# A helical minibinder against an SIS domain-containing protein

Target, an SIS domain-containing protein: MRWEHLFADLEYQLAELEQAQDRSELADAERVAVGAVRLVERLAGSVGSPIRIGLSSGGAASGVLIRAGVDWLLVNESHGVDLMVSHAAVNFVEGLRAATGAAPSGIATKLDFRRALRAVARDRSPVTVSLGGGGEIAGTLDRVGADFIEVAVHAPWESRRSAAVQSVVTVPLAAVEVVRARPLG

Starting binder, 64 residues: MSEETRRRLERLIRLMFRNAELAIRLLAEAKRNGGSSRELLREIKRAIEMAKENYEGIIEILSQ

Predicted structure:
């Protein structure tokens, strides 16, 4: 096999993907022009792209959109931290592409914000929880209930040790704006 | 060939392999996910271009 053959084949494959992306973006732009597109479809179409999110607290979150869930977004911040953003906390999004994707349906709707947070709690990863009214809580998620979380408060990014826990706070899910955690894998 | 030229040749070969492998891996990712993003497509293009540049450098050295 010659290297020239390999490069030509790779370029051909890329060109096919580019043409498919062009067709998809044209179709999506037409749907936007006629007012048929929902925000969740715009978010799904921008998975893999950098975005900036304006939050209800007045703060902002930025990074690459990894997952557009039914009620949350997973965003990878530039230094290896994942942001789990509640849909309810989103005031605006910058950087959405023209392409659209399918809204979460079927089994995909089962991975909601609570289940994503439950995975973080099971992993016992340290988190920072940002609140819609302002402020942050650093600690570990001890429990995720039906409409609340419990956070064992301790120093940021440290392991949860019983002796290092300063307090345990209960936070309604409706008050949670963003949870920062190490990427789950 | 000089020692400097040999070192350059070895580096170009190593880089060409790495860039080609990256392009192959990213193309497979784009196909497996049933869709791609402009960012992923740009990364693939860059990897291919860099691999081709490495290859051209290798050919230039070997043709002297």
């Amino acid at each position: 096999m010659r290297w020239e053959h390999l490069f030509a084949d790779l370029e051909y494959q890329l060109a096919e993907l580019e043409q498919a992306q062009d067709r998809s973006e044209l179709a999506d732009a037409e749907r936007v022009a006629v007012g048929a597109v929902r925000l969740v479809e715009r978010l799904a179409g921008s998975v893999g792209s950098p975005i900036r999110i304006g939050l209800s607290s007045g703060g902002a979150a930025s990074g690459v959109l990894i997952r557009a869930g039914v009620d949350w977004l997973l965003v990878n911040e530039s230094h290896g931290v994942d942001l789990m953003v509640s849909h309810a906390a989103v005031n605006f999004v910058e950087g959405l592409r023209a392409a659209t994707g399918a809204a979460p349906s079927g089994i995909a709707t089962k991975l909601d914000f609570r289940r994503a947070l439950r995975a973080v709690a099971r992993d016992r990863s340290p988190v920072t929880v940002s609140l819609g009214g302002g402020g942050e809580i650093a600690g570990t998620l001890d429990r995720v209930g039906a409409d609340f979380i419990e956070v064992a408060v301790h120093a940021p990014w440290e392991s949860r040790r019983s002796a290092a826990v300063q307090s345990v706070v209960t936070v309604p899910l409706a008050a949670v704006e963003v949870v920062r955690a190490r990427p789950l894998g | 060939m000089s020692e400097e030229t040999r070192r350059r040749l070895e580096r170009l070969i190593r880089l060409m392999f790495r860039n080609a492998e990256l392009a192959i891996r990213l193309l497979a990712e784009a196909k497996r996910n049933g869709g791609s993003s402009r960012e992923l497509l740009r990364e693939i293009k860059r990897a291919i271009e860099m691999a081709k540049e490495n290859y051209e450098g290798i050919i230039e050295i070997l043709s002297q």

The binder's two helices lie against a helical stretch near the target's N-terminus. There the target presents aromatic W3 and F7 and aliphatic L10, L14 and L17, bordered by polar and acidic residues such as E11, Q13, Q21, D22 and E25. Every structure and outcome here comes from computation, not experiment.

## Along the target's N-terminal helix

The first design is F17->M/A30->Q/R38->K/Y55->A. Binder F17 packs on target W3, A30 grazes L17, R38 forms salt bridges with D22 and E25, and Y55 covers W3, E4 and F7. It comes out far behind the start in the prediction, with no reliable pose. Losing two aromatic rings may matter, but the four mutations cannot be separated.

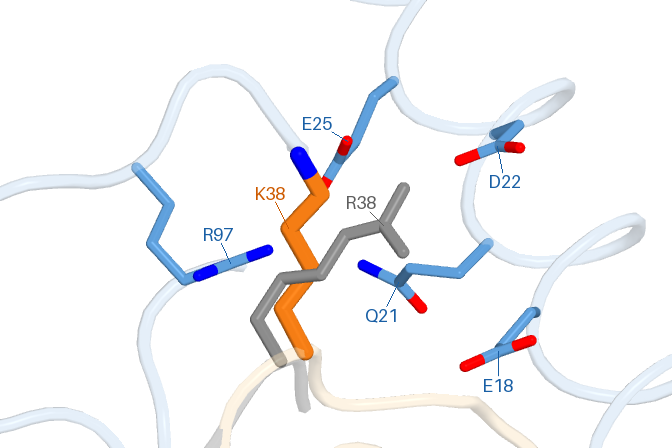
R38->K on the earlier pose, near target Q21, D22 and E25, with the old side chain gray, the new one orange and target residues blue. In every panel, a dashed line is a polar contact in that particular model; the text goes by what most predictions agree on, which may be fewer bonds.

In L27->I/S36->A/L41->A, binder L27 starts against target L10 and Q13, S36 skims L17 and Q21, and L41 rests on L14, L17, E18 and Q21. The prediction puts this design behind. Its placement is uncertain, possibly because alanine cannot fill the leucine's space at 41.

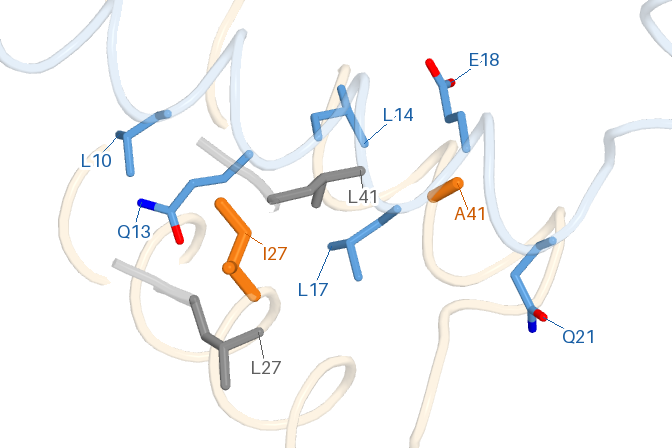
L27->I/L41->A with target L10, L14, L17 and Q21.

K52->I replaces a lysine that lies on target F7 and pairs with E11. This design falls far behind, and no convincing complex is modelled. Lysine probably does two jobs, laying its hydrocarbon stem on the ring and offering its charge to the glutamate, and short, uncharged isoleucine cannot do both.

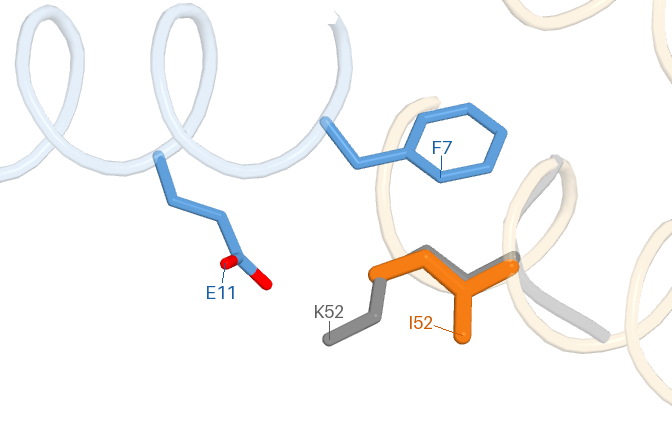
K52->I on the earlier pose, beside target F7 and E11.

R42->S/E49->V/M50->E/E56->R alters four residues of binder helix 2 that have no stable contact with the target. The design comes out ahead in the prediction and becomes the running best. The new side chains make no lasting contacts either, so the interface does not explain the gain.

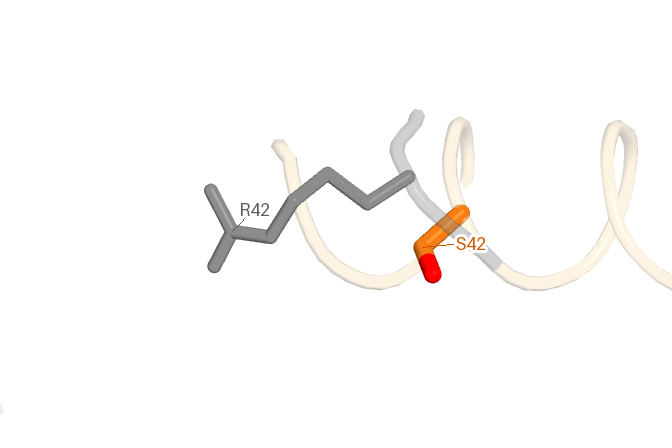
R42->S, with no target residue near enough to draw.

A23->S/R38->A/L41->E changes an alanine that brushes target L10, the arginine paired with D22 and E25, and the leucine over L14 and L17. It lands far behind, without a dependable pose. Removing salt bridges and placing an acid near target leucines and E18 are both plausible costs.

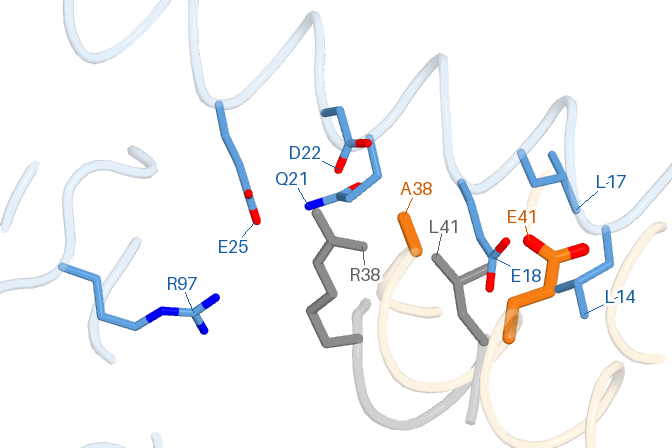
L41->E/R38->A on the earlier pose, facing target L14, L17, E18, D22 and E25.

A23->I/L27->R/S36->F enlarges two binder residues next to target L10 and one at the edge of L17 and Q21. This too comes out far behind. The model cannot place it with confidence; crowding, or a charge against L10, could be responsible.

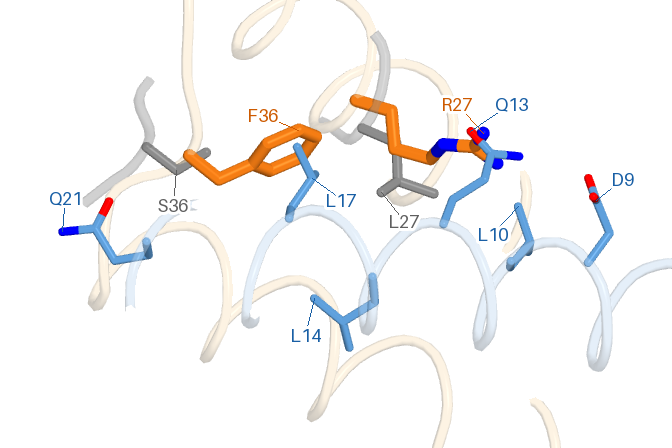
L27->R/S36->F on the earlier pose, near target L10, Q13, L17 and Q21.

L41->T shortens the leucine that spans target L14, L17, E18 and Q21. The prediction places it behind the running best. In a shifted pose, threonine still touches L14 and L17 and hydrogen-bonds to Q21, but leaves E18. The bond apparently does not repay the lost nonpolar bulk.

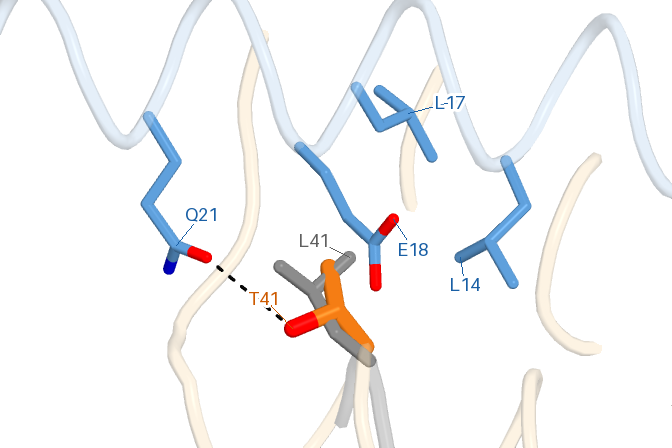
L41->T among target L14, L17, E18 and Q21.

A23->K puts a long, charged side chain where alanine just reaches target L10. The design trails by a wide margin and finds no credible pose. There may be little room here for anything much larger than a methyl group.

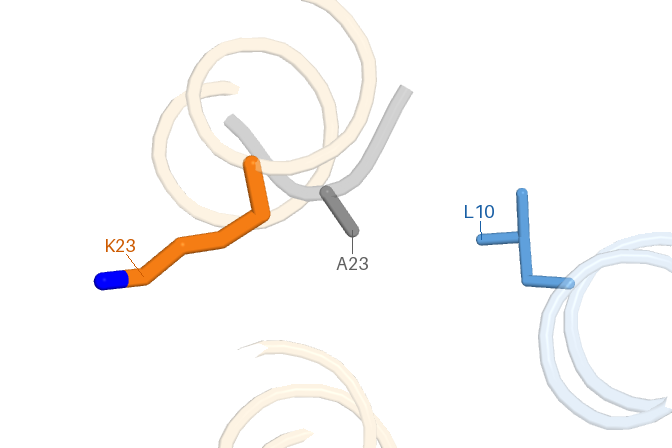
A23->K on the earlier pose, next to target L10.

## The aromatic end of the site

Y55->W exchanges the ring lying on target W3, E4 and F7. The design comes out level in the prediction, and tyrosine stays. Tryptophan keeps all three neighbours and adds a hydrogen bond to E4, so the larger ring seems to fit without adding much.

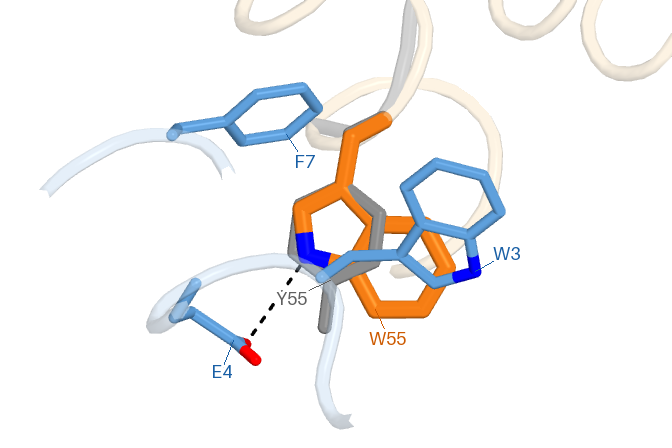
Y55->W with target W3, E4 and F7, the old binder laid onto the new pose.

I48->E/K52->R/Y55->I changes an isoleucine nestled against target L10, E11 and L14, along with two residues covering F7. It ends up far behind, with its pose unresolved. A glutamate between leucines and beside another acid is a likely burden, though it is not tested alone.

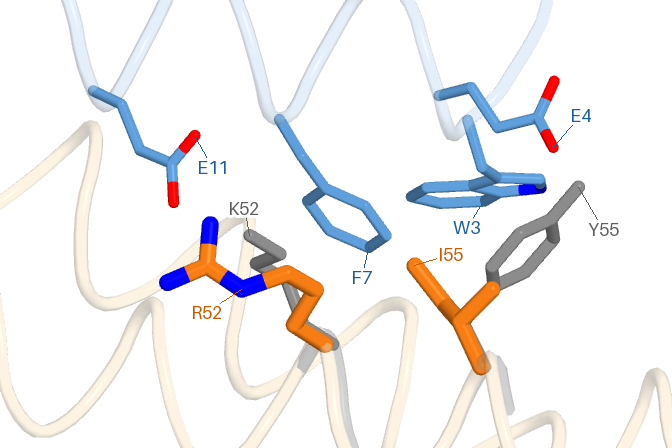
Y55->I/K52->R on the earlier pose, against target W3, E4, F7 and E11.

## The flanks of the binder's helices

E53->Y replaces a helix 2 glutamate that has no persistent target contact. It comes out far ahead in the prediction and is carried forward. The pose shifts, and the tyrosine packs on a second target surface formed by I66, L74, N76, D82, P183 and G185, hydrogen-bonding to D82 and the G185 backbone. A ring with a polar tip suits this mixed patch, whereas glutamate would probably be repelled by D82. Binder R38 also trades target D22 for E41 and the G101 backbone.

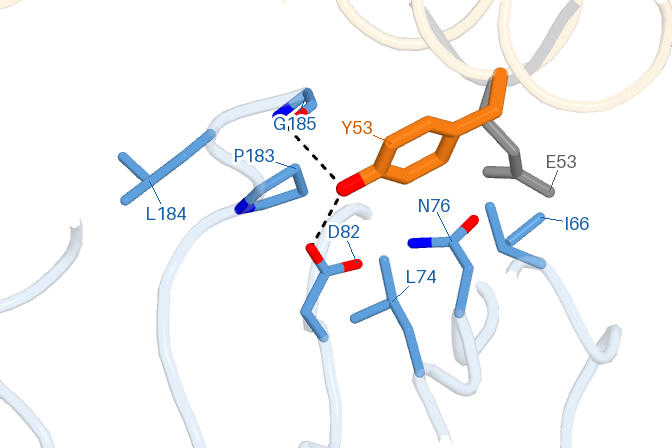
E53->Y with target I66, L74, N76, D82, P183 and G185, the old binder laid onto the new pose.

A30->V enlarges an alanine in faint contact with target L17. The prediction leaves it far behind the running best. Valine does pack on L17, but binder K31 stops packing on target Q13 and R38 loses its bond to G101. The branched side chain may disturb the fit, though these changes hardly explain so large a drop.

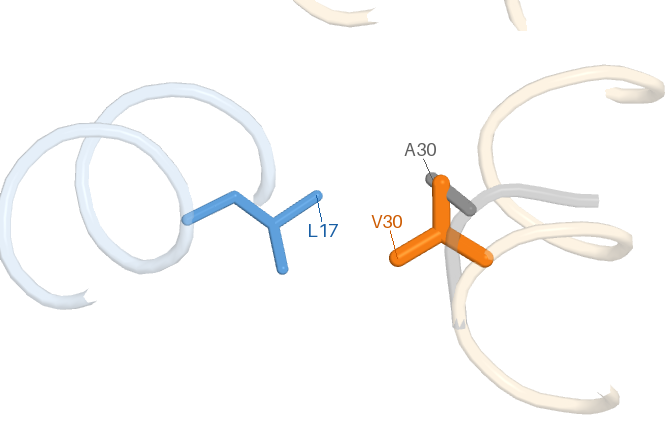
A30->V beside target L17.

In I13->T/L27->I/K45->R/E50->A, binder I13 has no regular target partner, L27 touches target L10 and Q13, K45 lies on L14 near R97, and E50 now pairs with R67. The design comes out far behind. The pose moves, and although I27 reaches L17 and R45 pairs with E18, the bridge to R67 disappears, as do binder R38's links to target E41 and G101. The lost interactions probably outweigh the new ones.

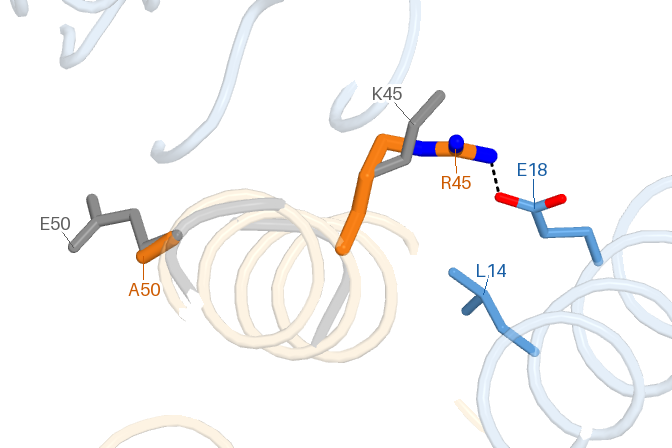
K45->R/E50->A with target L14 and E18, the old binder laid onto the new pose.

## Binder helix 1 and its surroundings

L27->I alone reshapes the side chain on target L10 and Q13. It draws level with the running best and is not kept. Binder I27 and A30 now both pack on target L17, while K31 no longer packs on Q13, apparently an even trade.

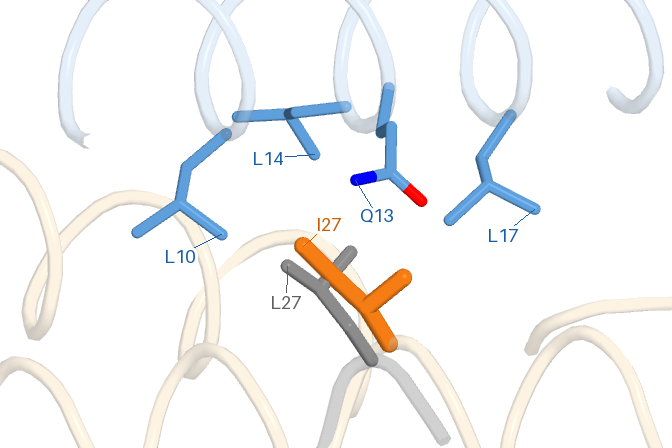
L27->I with target L10, Q13, L14 and L17.

A20->V enlarges an alanine at the fringe of target W3 and L6. The prediction is essentially unchanged, so alanine remains. Valine also grazes F7, but its contacts seem too light to matter.

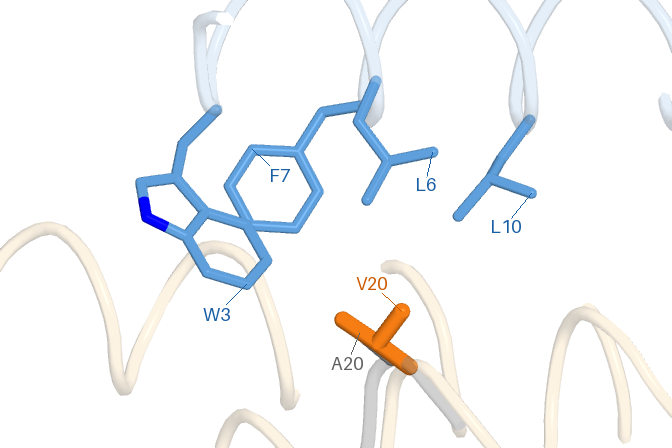
A20->V near target W3, L6, F7 and L10.

L27->I/R46->Q/G57->N combines the swap beside target L10 and Q13 with mutations of R46, which skims target V47 and A102, and G57, which has no stable partner. This design comes out ahead and becomes the running best. Binder Q46 hydrogen-bonds to the target's I66 backbone, N57 packs on P183 and bonds to the G185 backbone, and I27 reaches L17. Since L27->I alone is neutral, the gain probably involves one or both amides, which are well suited to exposed backbone.

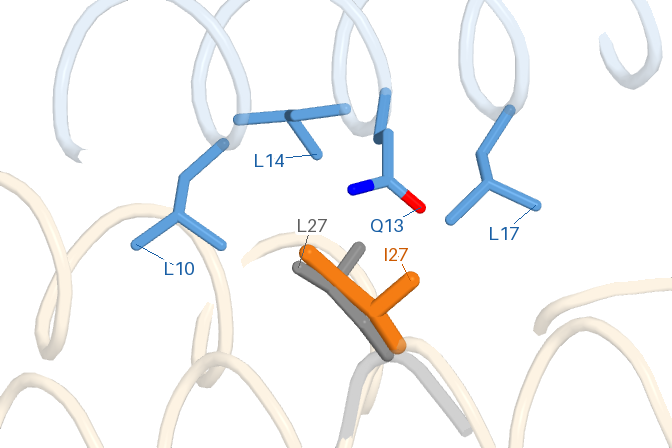
L27->I, one of the three mutations, with target L10, Q13, L14 and L17.

## Around target F7 and L10

Y55->N removes the ring that covers target W3, E4 and F7 and by now hydrogen-bonds to E4. The design comes out about even and is not adopted. Asparagine touches only F7, suggesting that the ring is dispensable in this broader interface.

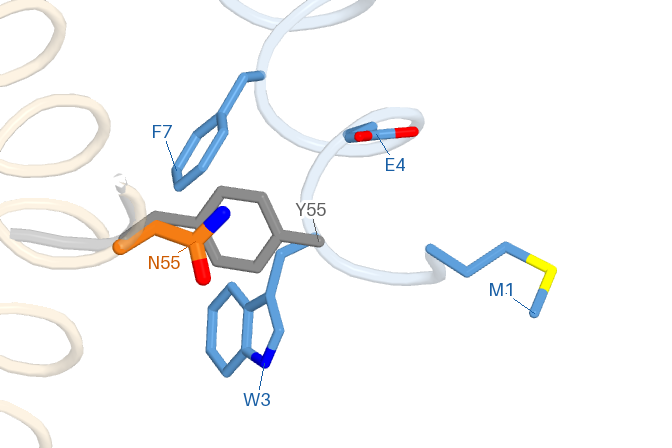
Y55->N near target W3, E4 and F7.

R8->Q/I27->W/E50->D/K52->M changes binder R8, which sits against the like-charged target R182, I27 on target L10, Q13 and L17, and the two residues paired with R67 and E11. It comes out far behind in the prediction, with no trustworthy pose. Tryptophan may crowd its site and methionine cannot form a salt bridge, but neither effect is isolated.

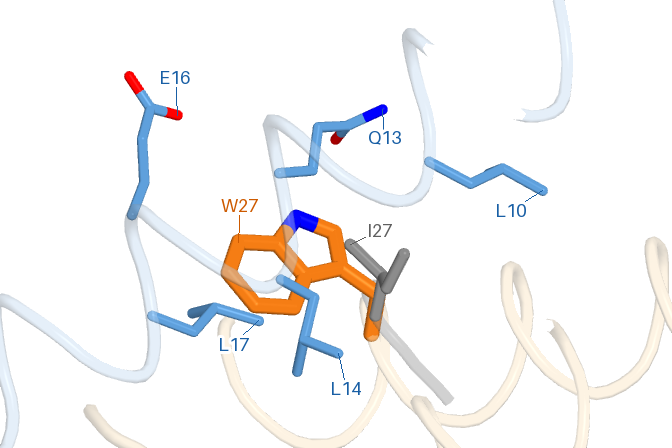
I27->W on the earlier pose, facing target L10, Q13, L14 and L17.

## The whole interface

The best design carries L27->I/R42->S/R46->Q/E49->V/M50->E/E53->Y/E56->R/G57->N. It comes out far ahead of the start in the prediction, with a confidently modelled interface. The four mutations that initially touched nothing now all meet the target: S42 bonds to the A102 backbone, V49 packs on V47, G48 and I66, E50 pairs with R67, and R56 bonds to N76.

Final binder: MSEETRRRLERLIRLMFRNAELAIRLIAEAKRNGGSSRELLSEIKQAIVEAKYNYRNIIEILSQ

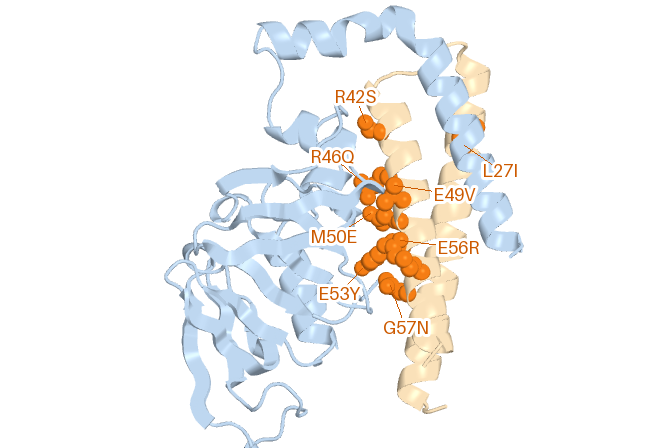
The final complex, target pale blue and binder pale orange, with side chains that differ from the start as orange spheres.

The predictions favor a binder that covers two target surfaces. Along the N-terminal helix, they favor nonpolar side chains at binder positions 27, 41 and 48 against target L10, L14 and L17, and lysine at 52 to span F7 and E11. On the second surface they favor tyrosine at 53, the one mutation that gives a large predicted gain alone, with less certain support for amides at 46 and 57 and glutamate at 50.

Position 55 tolerates tyrosine, tryptophan or asparagine, and position 20 accepts valine. The predictions argue against replacing the alanines at 23 and 30 with larger residues, shrinking L41 or removing the charge at 52. Designs that put new charges against the target's leucines also fare poorly.